Substitutions in a helical minibinder against a bacterial L,D-transpeptidase domain

A phenylalanine on a β-strand is the most distinctive residue of the site considered here, with charged side chains, loops and a short helix around it. The target is a bacterial L,D-TPase catalytic domain-containing protein, and the binder was a 72-residue design with two helices. Every structure and binding effect described here was predicted by computation, and none was measured in a laboratory.

Target sequence: MTASTSVAIHHLRVIISRQVLEVLENREETSSLIASYPISSSKFGLGTEPGSYKTPLGKFFIAEKFGEGEPESMIFEARKATGMIAPLGGEQDYVLTRILWLSGLEPHNANTHDRFIYIHGTNQENLLGTPASHGCIRLRNTDIIELFDLVKESDRVEIV

Starting binder: DEDEDEEDEEEEEEEEFLEELEQILELLEAQLEVLESLFEQGNFKNFAKQAKSALKFFKKAFDKLYNEFFAH

The two are predicted to dock like this:
Amino acid sequence: MTASTSVAIHHLRVIISRQVLEVLENREETSSLIASYPISSSKFGLGTEPGSYKTPLGKFFIAEKFGEGEPESMIFEARKATGMIAPLGGEQDYVLTRILWLSGLEPHNANTHDRFIYIHGTNQENLLGTPASHGCIRLRNTDIIELFDLVKESDRVEIV
Amino acid sequence: DEDEDEEDEEEEEEEEFLEELEQILELLEAQLEVLESLFEQGNFKNFAKQAKSALKFFKKAFDKLYNEFFAH
């Protein structure tokens, strides 16, 4: 590579109307879309009220990451790996594989971290592309692994 | 100038440090604006929760930065 760019910074853009998560890679002189993943946001709509099960809009950052090194489809409870591998499909809404825990950057979404709004893997991969969650942003398990390896704590996330 | 390769590596590490520091400082500034807005609205419960979360995050962030570039 002839460019001497030393740092790449990633921004995530979740587009609710299209149910996709885009990864933008920024370097000194360039910004490029490097990935786009189908997602599921909340089937209950958009909002920030505690207990509403809605997906918040606006600007966020990745506050914490969990799941480094865990196998695909590892079930998490309270951000801890359980040691159990989820079967794909079914009615249960598991938190799988990797977790990116969001924190809000605007007064109206400042409670996002306390609402436990994540970007995470799902056992219901067949529902991706449609709103089907209880507030979180859900991805295919192979996609969340790829995303997890690209992003760092502090990277920005926008949900529009 | 006796070791240009070593000097170039030091410049790249310094650039990486400054880029990471700038990102953290920009995020800190954004968080302070949120906290100020919550305080002005009288939303003191969320102010306290967000402030506590921010302190934990930034302590971790600055510790990582220090360890990455200055520890050992």
């Amino acid at each position: 590579m002839t460019a001497s760019t030393s740092v790449a910074i990633h921004h995530l853009r979740v587009i609710i109307s299209r149910q996709v998560l885009e990864v933008l890679e920024n370097r000194e002189e360039t910004s490029s879309l490097i990935a786009s993943y189908p997602i599921s946001s909340s089937k209950f709509g958009l909002g920030t009220e505690p207990g509403s099960y809605k997906t918040p809009l606006g600007k966020f950052f990745i506050a914490e990451k969990f799941g480094e090194g865990e196998p695909e489809s590892m079930i998490f409870e309270a951000r801890k790996a359980t040691g159990m591998i989820a079967p794909l499909g079914g009615e249960q809404d598991y938190v799988l594989t990797r977790i990116l825990w969001l924190s809000g950057l605007e007064p109206h979404n400042a409670n996002t971290h306390d609402r436990f709004i994540y970007i995470h893997g799902t056992n219901q991969e067949n529902l991706l592309g449609t709103p089907a969650s209880h507030g979180c942003i859900r991805l295919r398990n192979t996609d969340i692994i790829e995303l997890f390896d690209l992003v760092k704590e502090s990277d920005r996330v926008e949900i529009v | 100038d006796e070791d240009e390769d070593e000097e170039d590596e030091e410049e790249e590490e310094e650039e990486e440090f400054l880029e990471e520091l700038e990102q953290i400082l920009e995020l800190l500034e954004a968080q302070l604006e949120v906290l100020e807005s919550l305080f002005e609205q009288g939303n003191f419960k969320n102010f306290a929760k967000q402030a506590k979360s921010a302190l934990k995050f930034f302590k971790k962030a600055f510790d990582k930065l220090y360890n990455e570039f200055f520890a050992h």

All substitutions were in the binder. Each design was built on, and compared with, the best one so far, called the incumbent.

1. E15L ranked about level with the starting design. Leucine removed one negative charge from the very acidic beginning of helix 1, but the model could not place the binder reliably with either residue, so there were no contacts to interpret. The starting design remained the incumbent.

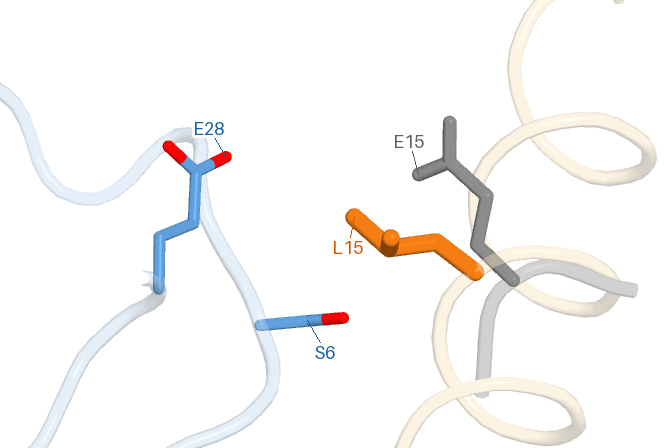
E15L is shown with target S6 and E28, with the old side chain gray, the new one orange and target residues blue, as in all the close-ups. The close-ups each come from a single predicted structure, whose polar contacts are dashed; the text follows the consensus of the predictions, so the two can differ.

2. L27W scored below the incumbent and was dropped. It put a large, rigid indole in place of a leucine in helix 1. Neither version settled into a dependable pose, so the structures did not explain the decline.

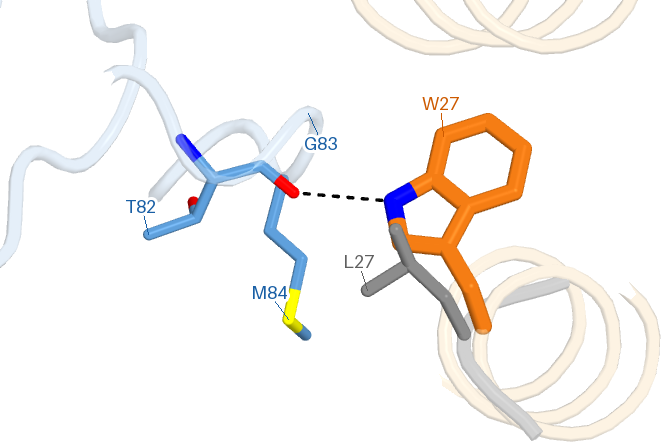
L27W is shown with target T82, G83 and M84, the old binder laid onto the new pose.

3. Q31M was predicted to boost binding greatly. The binder now took up a defined position, with M31 of helix 1 resting against target F61. Methionine is about as long as glutamine and similarly flexible, but has a nonpolar thioether in place of the amide. It probably covered the aromatic ring without the cost of burying a polar group. This design became the incumbent.

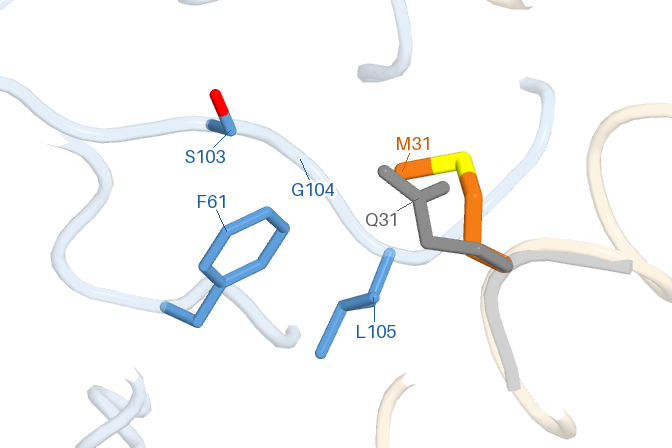
Q31M is shown with target F61, S103, G104 and L105.

4. F57E ranked far worse. In the incumbent, F57 of helix 2 lay against target F61, A63 and S154, so both helices met the same phenylalanine. With glutamate there, the model lost its confidence in the pose. The likely cause was the loss of the ring's broad nonpolar surface, perhaps compounded by bringing a charge into that contact. F57 was kept.

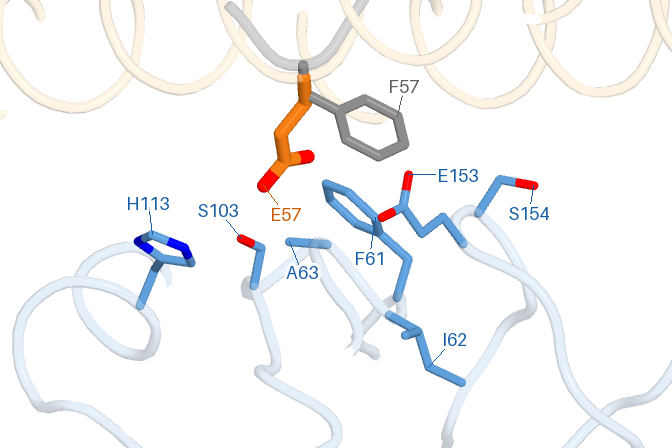
F57E is shown with target F61, I62, A63, S103, H113, E153 and S154, the variant laid onto the earlier pose.

5. N46Q was favored by the calculation and carried forward. N46, in helix 2, had only grazed target A110 and D114. Glutamine, a methylene longer, hydrogen-bonded to the backbone of target A110 and lay against both it and N111, suggesting that the amide had needed more reach. The wider interface shifted too. Binder L38 met target A110, binder E26 gained a backbone hydrogen bond to target R156, and binder Q50 moved its hydrogen bond from the backbone of target A110 to that of G104. Binder E15 moved clear of the like-charged target E28, while binder E20 lost a salt bridge to target K152.

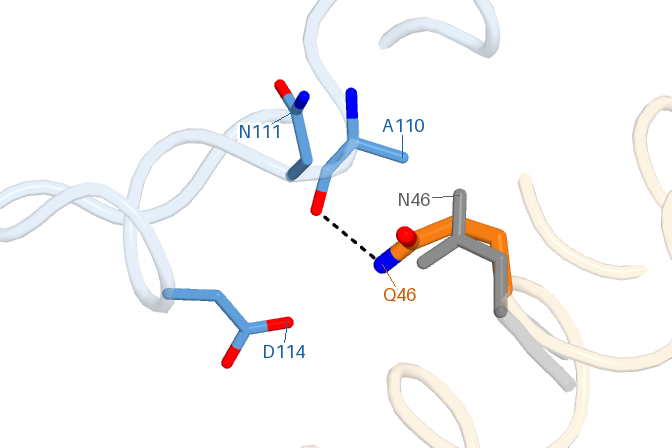
N46Q is shown with target A110, N111 and D114.

6. E12Q+L27A was much less likely to bind, by the model, and was set aside. E12 had held no consistent contact, whereas L27, in helix 1, had nestled among target F61, L105, S154 and R156. The variant could not be placed reliably. Trimming leucine to a methyl group would leave a gap in that cluster, making L27A the likelier cause, though this pair alone could not show it.

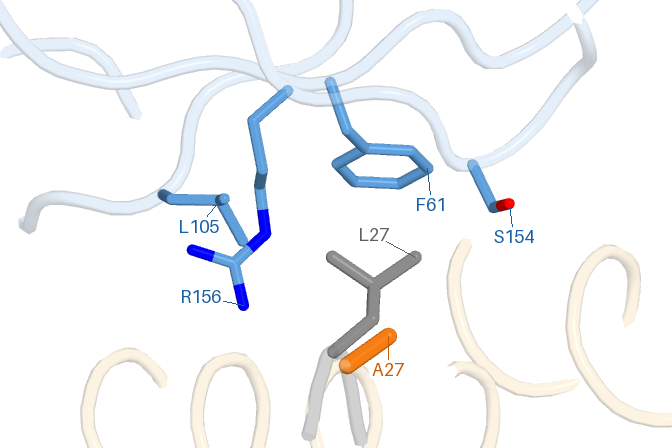
L27A is shown with target F61, L105, S154 and R156, the variant laid onto the earlier pose.

7. E12D+F57L scored far below the incumbent, which stood. The pose again became uncertain. Aspartate merely shortened an acidic side chain with no regular partner, while leucine replaced the ring that lay against target F61, A63, E153 and S154. Nonpolar character alone may be insufficient at binder position 57, although the two substitutions were not separated.

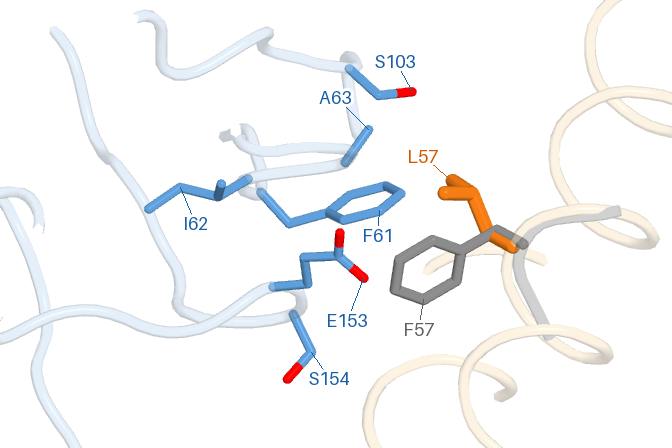
F57L is shown with target F61, I62, A63, S103, E153 and S154, the variant laid onto the earlier pose.

8. F57R was strongly disfavored by the calculation. Arginine might in principle have paired with target E153, but no credible complex emerged. With both charges faring badly here, and leucine doing so as part of a pair, the simplest inference was that the site suited the size and flat shape of phenylalanine. F57 stayed.

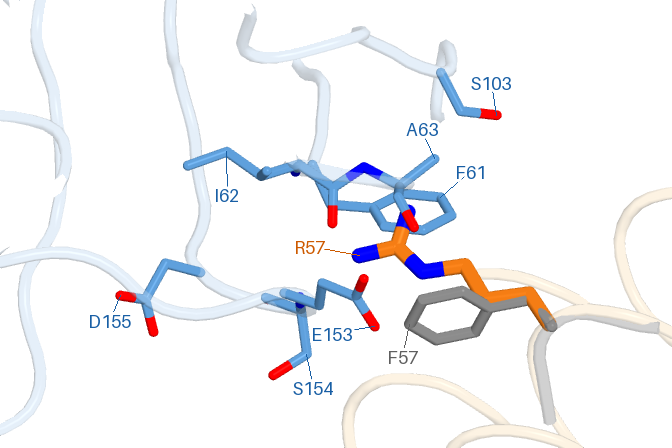
F57R is shown with target F61, I62, A63, S103, E153, S154 and D155, the variant laid onto the earlier pose.

9. E19L+V34I ranked far worse and was discarded. Both positions lie in helix 1. L19 touched target V7 as glutamate had, and I34 kept valine's contacts with target L105, E106 and P107 while adding A110. Elsewhere, binder M31 came away from target F61, and binder S37 from target P107. Binder E26 traded its backbone hydrogen bond to target R156 for a salt bridge, and binder Q50 regained its bond to the target A110 backbone. The bulkier isoleucine may have levered the helix away from the phenylalanine, but neither substitution was tested alone.

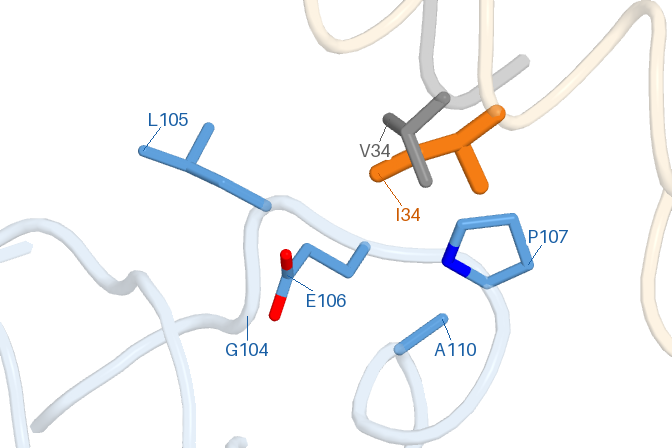
V34I is shown with target G104, L105, E106, P107 and A110.

10. K49S left the ranking essentially unchanged. K49, in helix 2, had only brushed target D114, and serine formed a hydrogen bond to it. Such a bond at the edge of an interface competes with water, which may be why it brought no clear gain. The incumbent kept its lysine.

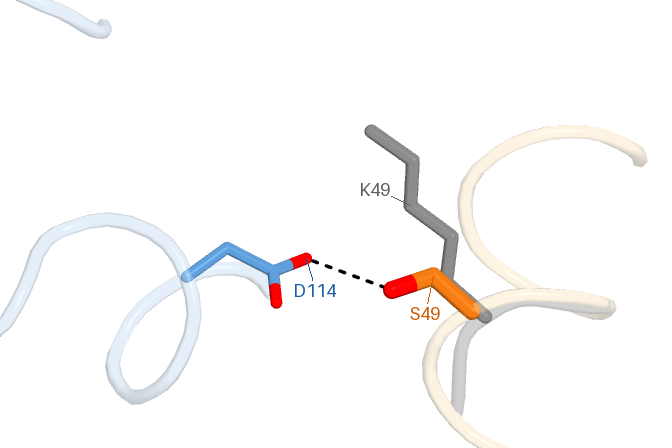
K49S is shown with target D114.

11. E16F scored about the same as the incumbent and was not adopted. Both side chains, early in helix 1, leaned on target V7, and binder Q50 lost its packing with target A110 in the variant. The ring found no additional partner, so this position seemed to offer little for a large hydrophobic group to fill.

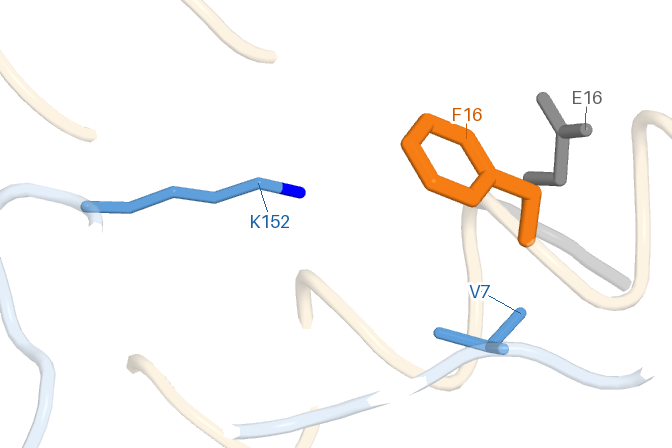
E16F is shown with target V7 and K152.

12. A30I was predicted to diminish binding sharply. A30, in helix 1, had sat just within reach of target L105 and R156, and with isoleucine the model no longer found a trustworthy pose. The light contact probably reflected a close approach with room for little more than a methyl group, which a β-branched side chain would obstruct. Alanine was retained.

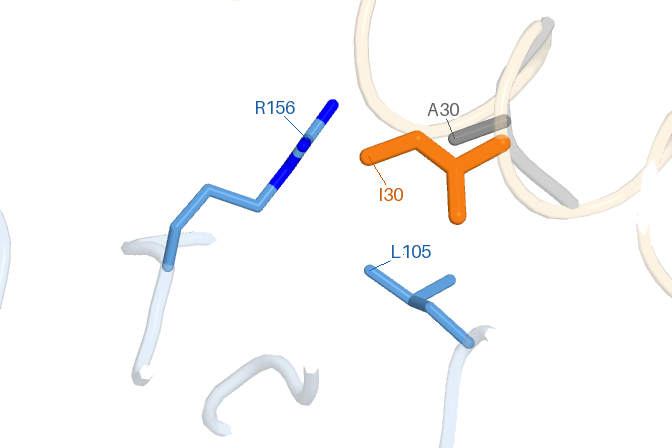
A30I is shown with target L105 and R156, the variant laid onto the earlier pose.

13. E12Q ranked no better or worse to any clear degree, and the incumbent stood. Glutamine picked up a contact with target T5, where glutamate had made no lasting one. Because the substitution was tolerated alone in the same background, the large decline in design 6 could now be attributed mainly to L27A.

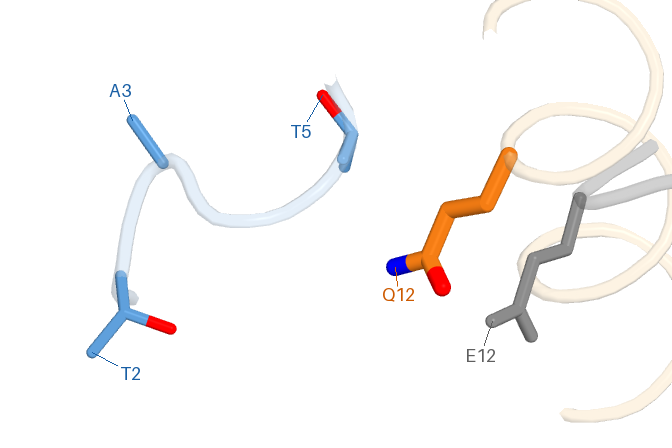
E12Q is shown with target T2, A3 and T5.

14. Q46W was less likely to bind, by the model. Tryptophan lay against target N111 and D114 but gave up glutamine's packing and backbone hydrogen bond at target A110. Binder V34 also left target P107. New salt bridges, from binder E20 to target K152 and from binder K49 to target D114, did not make up the difference. Since both asparagine and tryptophan fared worse, a well-placed amide seemed more useful than bulk, and Q46 stayed.

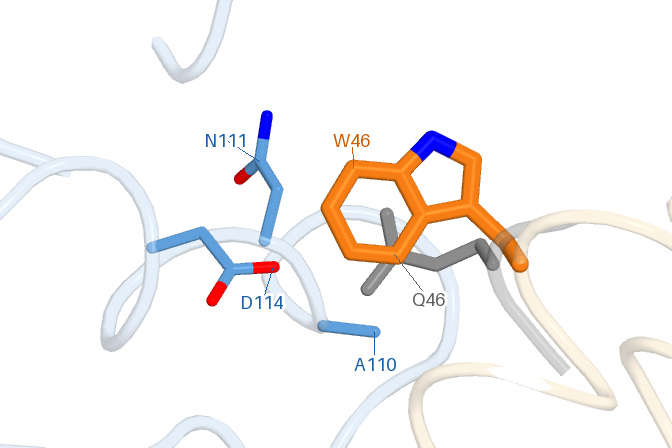
Q46W is shown with target A110, N111 and D114.

15. K60E scored far below the incumbent. K60, in helix 2, had formed a salt bridge with target E153, whereas glutamate held no stable contact, and binder V34 again slipped off target P107. The reversal removed an attraction and presumably added repulsion near target E153 and E64. It was not kept.

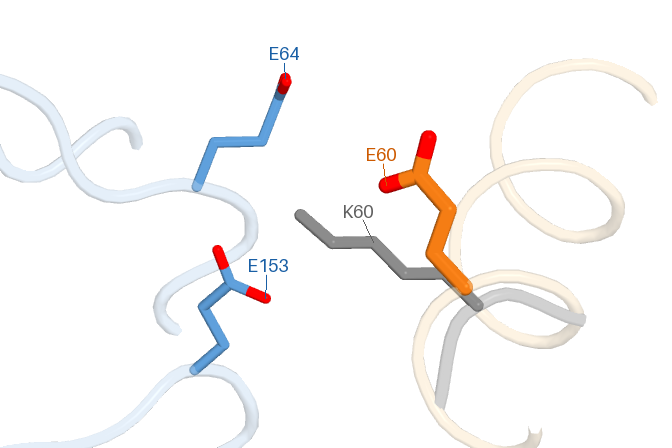
K60E is shown with target E64 and E153.

16. S37F+K60V was heavily disfavored by the calculation and left behind. S37, in helix 1, had rested on target P107, and K60 had paired with target E153. The variant had no well-defined placement. Phenylalanine may have crowded the proline, and valine could not form a salt bridge, so either or both could have been responsible.

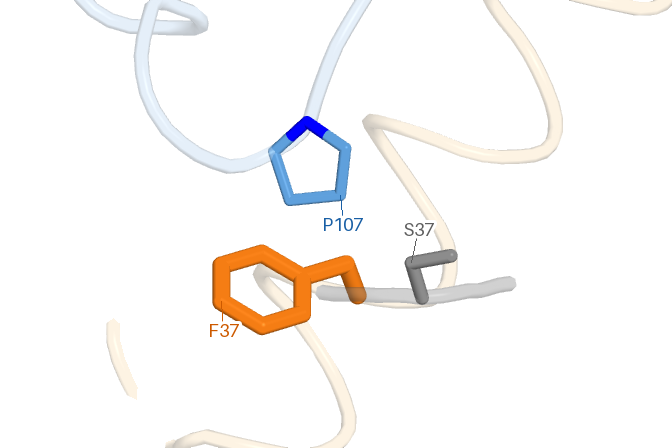
S37F is shown with target P107.

17. Q50L+K60R ranked better and became the incumbent. L50, in helix 2, only skimmed target S103 and A110, giving up glutamine's hydrogen bond to the target G104 backbone. R60 kept the salt bridge to target E153, lay along target E64 and paired with it too, and hydrogen-bonded to the target A63 backbone. A guanidinium group can serve several acceptors at once, which makes arginine the more plausible source of the gain, though it was not tested alone. Binder V34 lost target P107 here as well, so that contact appeared dispensable.

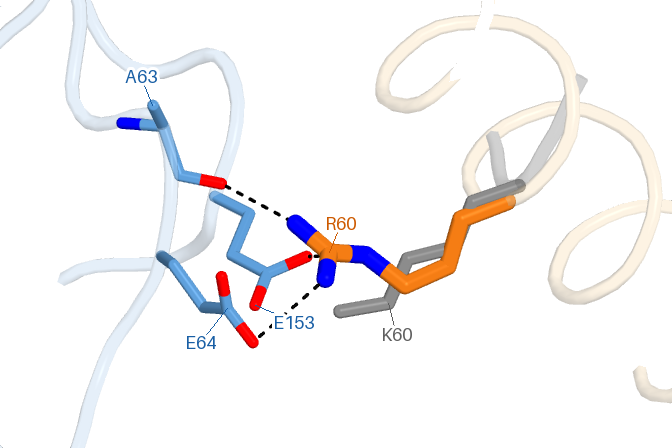
K60R is shown with target A63, E64 and E153.

18. M31P was predicted to diminish binding severely, and M31 was kept. The methionine's contact with target F61 disappeared along with any reliable pose. Proline lacks both methionine's reach and the backbone NH that a helix needs, so it probably removed the contact and distorted helix 1 at once.

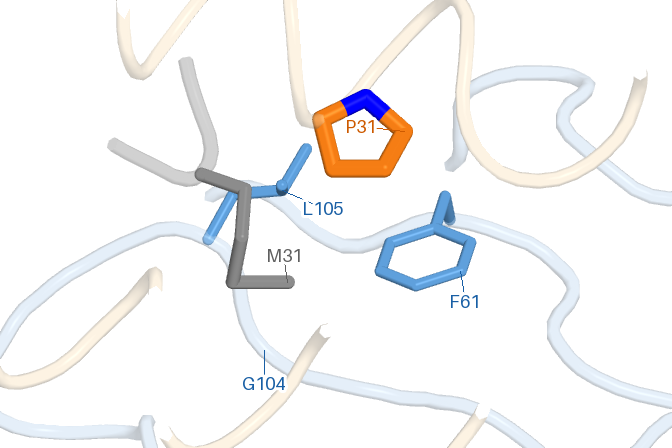
M31P is shown with target F61, G104 and L105.

19. E19D scored roughly even with the incumbent and did not replace it. E19 had lain against target V7 and hydrogen-bonded to its backbone, while the shorter aspartate hardly reached it. Losing these contacts cost little, which suggested that they were peripheral.

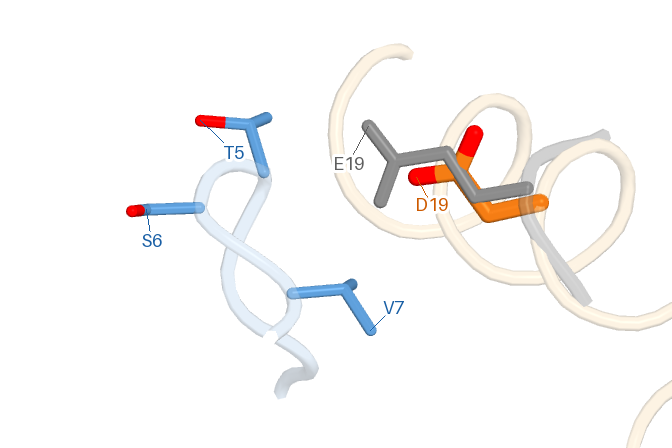
E19D is shown with target T5, S6 and V7.

The best overall was design 17, carrying Q31M+N46Q+Q50L+K60R. It ranked far above the start, and its interface was predicted with confidence.

Final binder: DEDEDEEDEEEEEEEEFLEELEQILELLEAMLEVLESLFEQGNFKQFAKLAKSALKFFKRAFDKLYNEFFAH

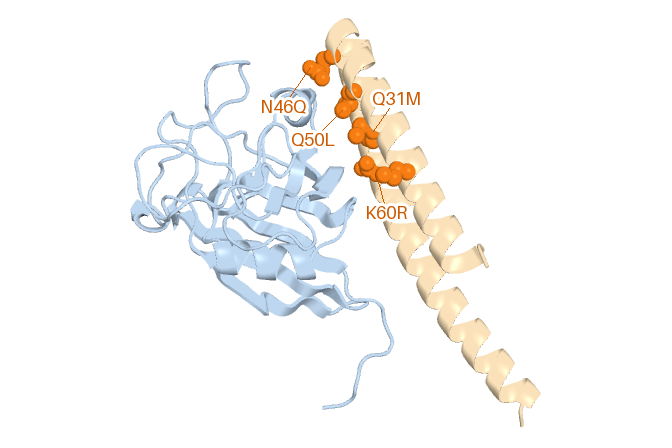
The final complex is shown with the target pale blue, the binder pale orange and the side chains that differ from the start as orange spheres.

Against this target, the predictions favor a nonpolar cluster around target F61, built from both binder helices: leucine at 27, methionine at 31 and phenylalanine at 57. Beside it they favor a small residue at binder position 30, and binder V34, S37 and L38 together follow the target surface from L105 to A110. On the flanks, they favor glutamine at binder position 46, long enough to reach the target A110 backbone and, in the final model, D114. Binder position 60 is best served by a positive charge facing target E64 and E153, probably arginine. The final model also had binder Q23 hydrogen-bonded to target S154 and D155, and binder K64 paired with target E153, but neither position was varied.

The calculations argue against shrinking L27, putting either charge at 57, an acid at 60, proline at 31, or bulk at 30 or 46. Larger residues at 34 and 37 are suspect, though they were tried only in pairs. Single substitutions at binder positions 12, 15, 16, 19 and 49 made little difference, even when they added a contact. Predicted binding depended most on a close fit around the target's phenylalanine, supported by matching polar groups on either side.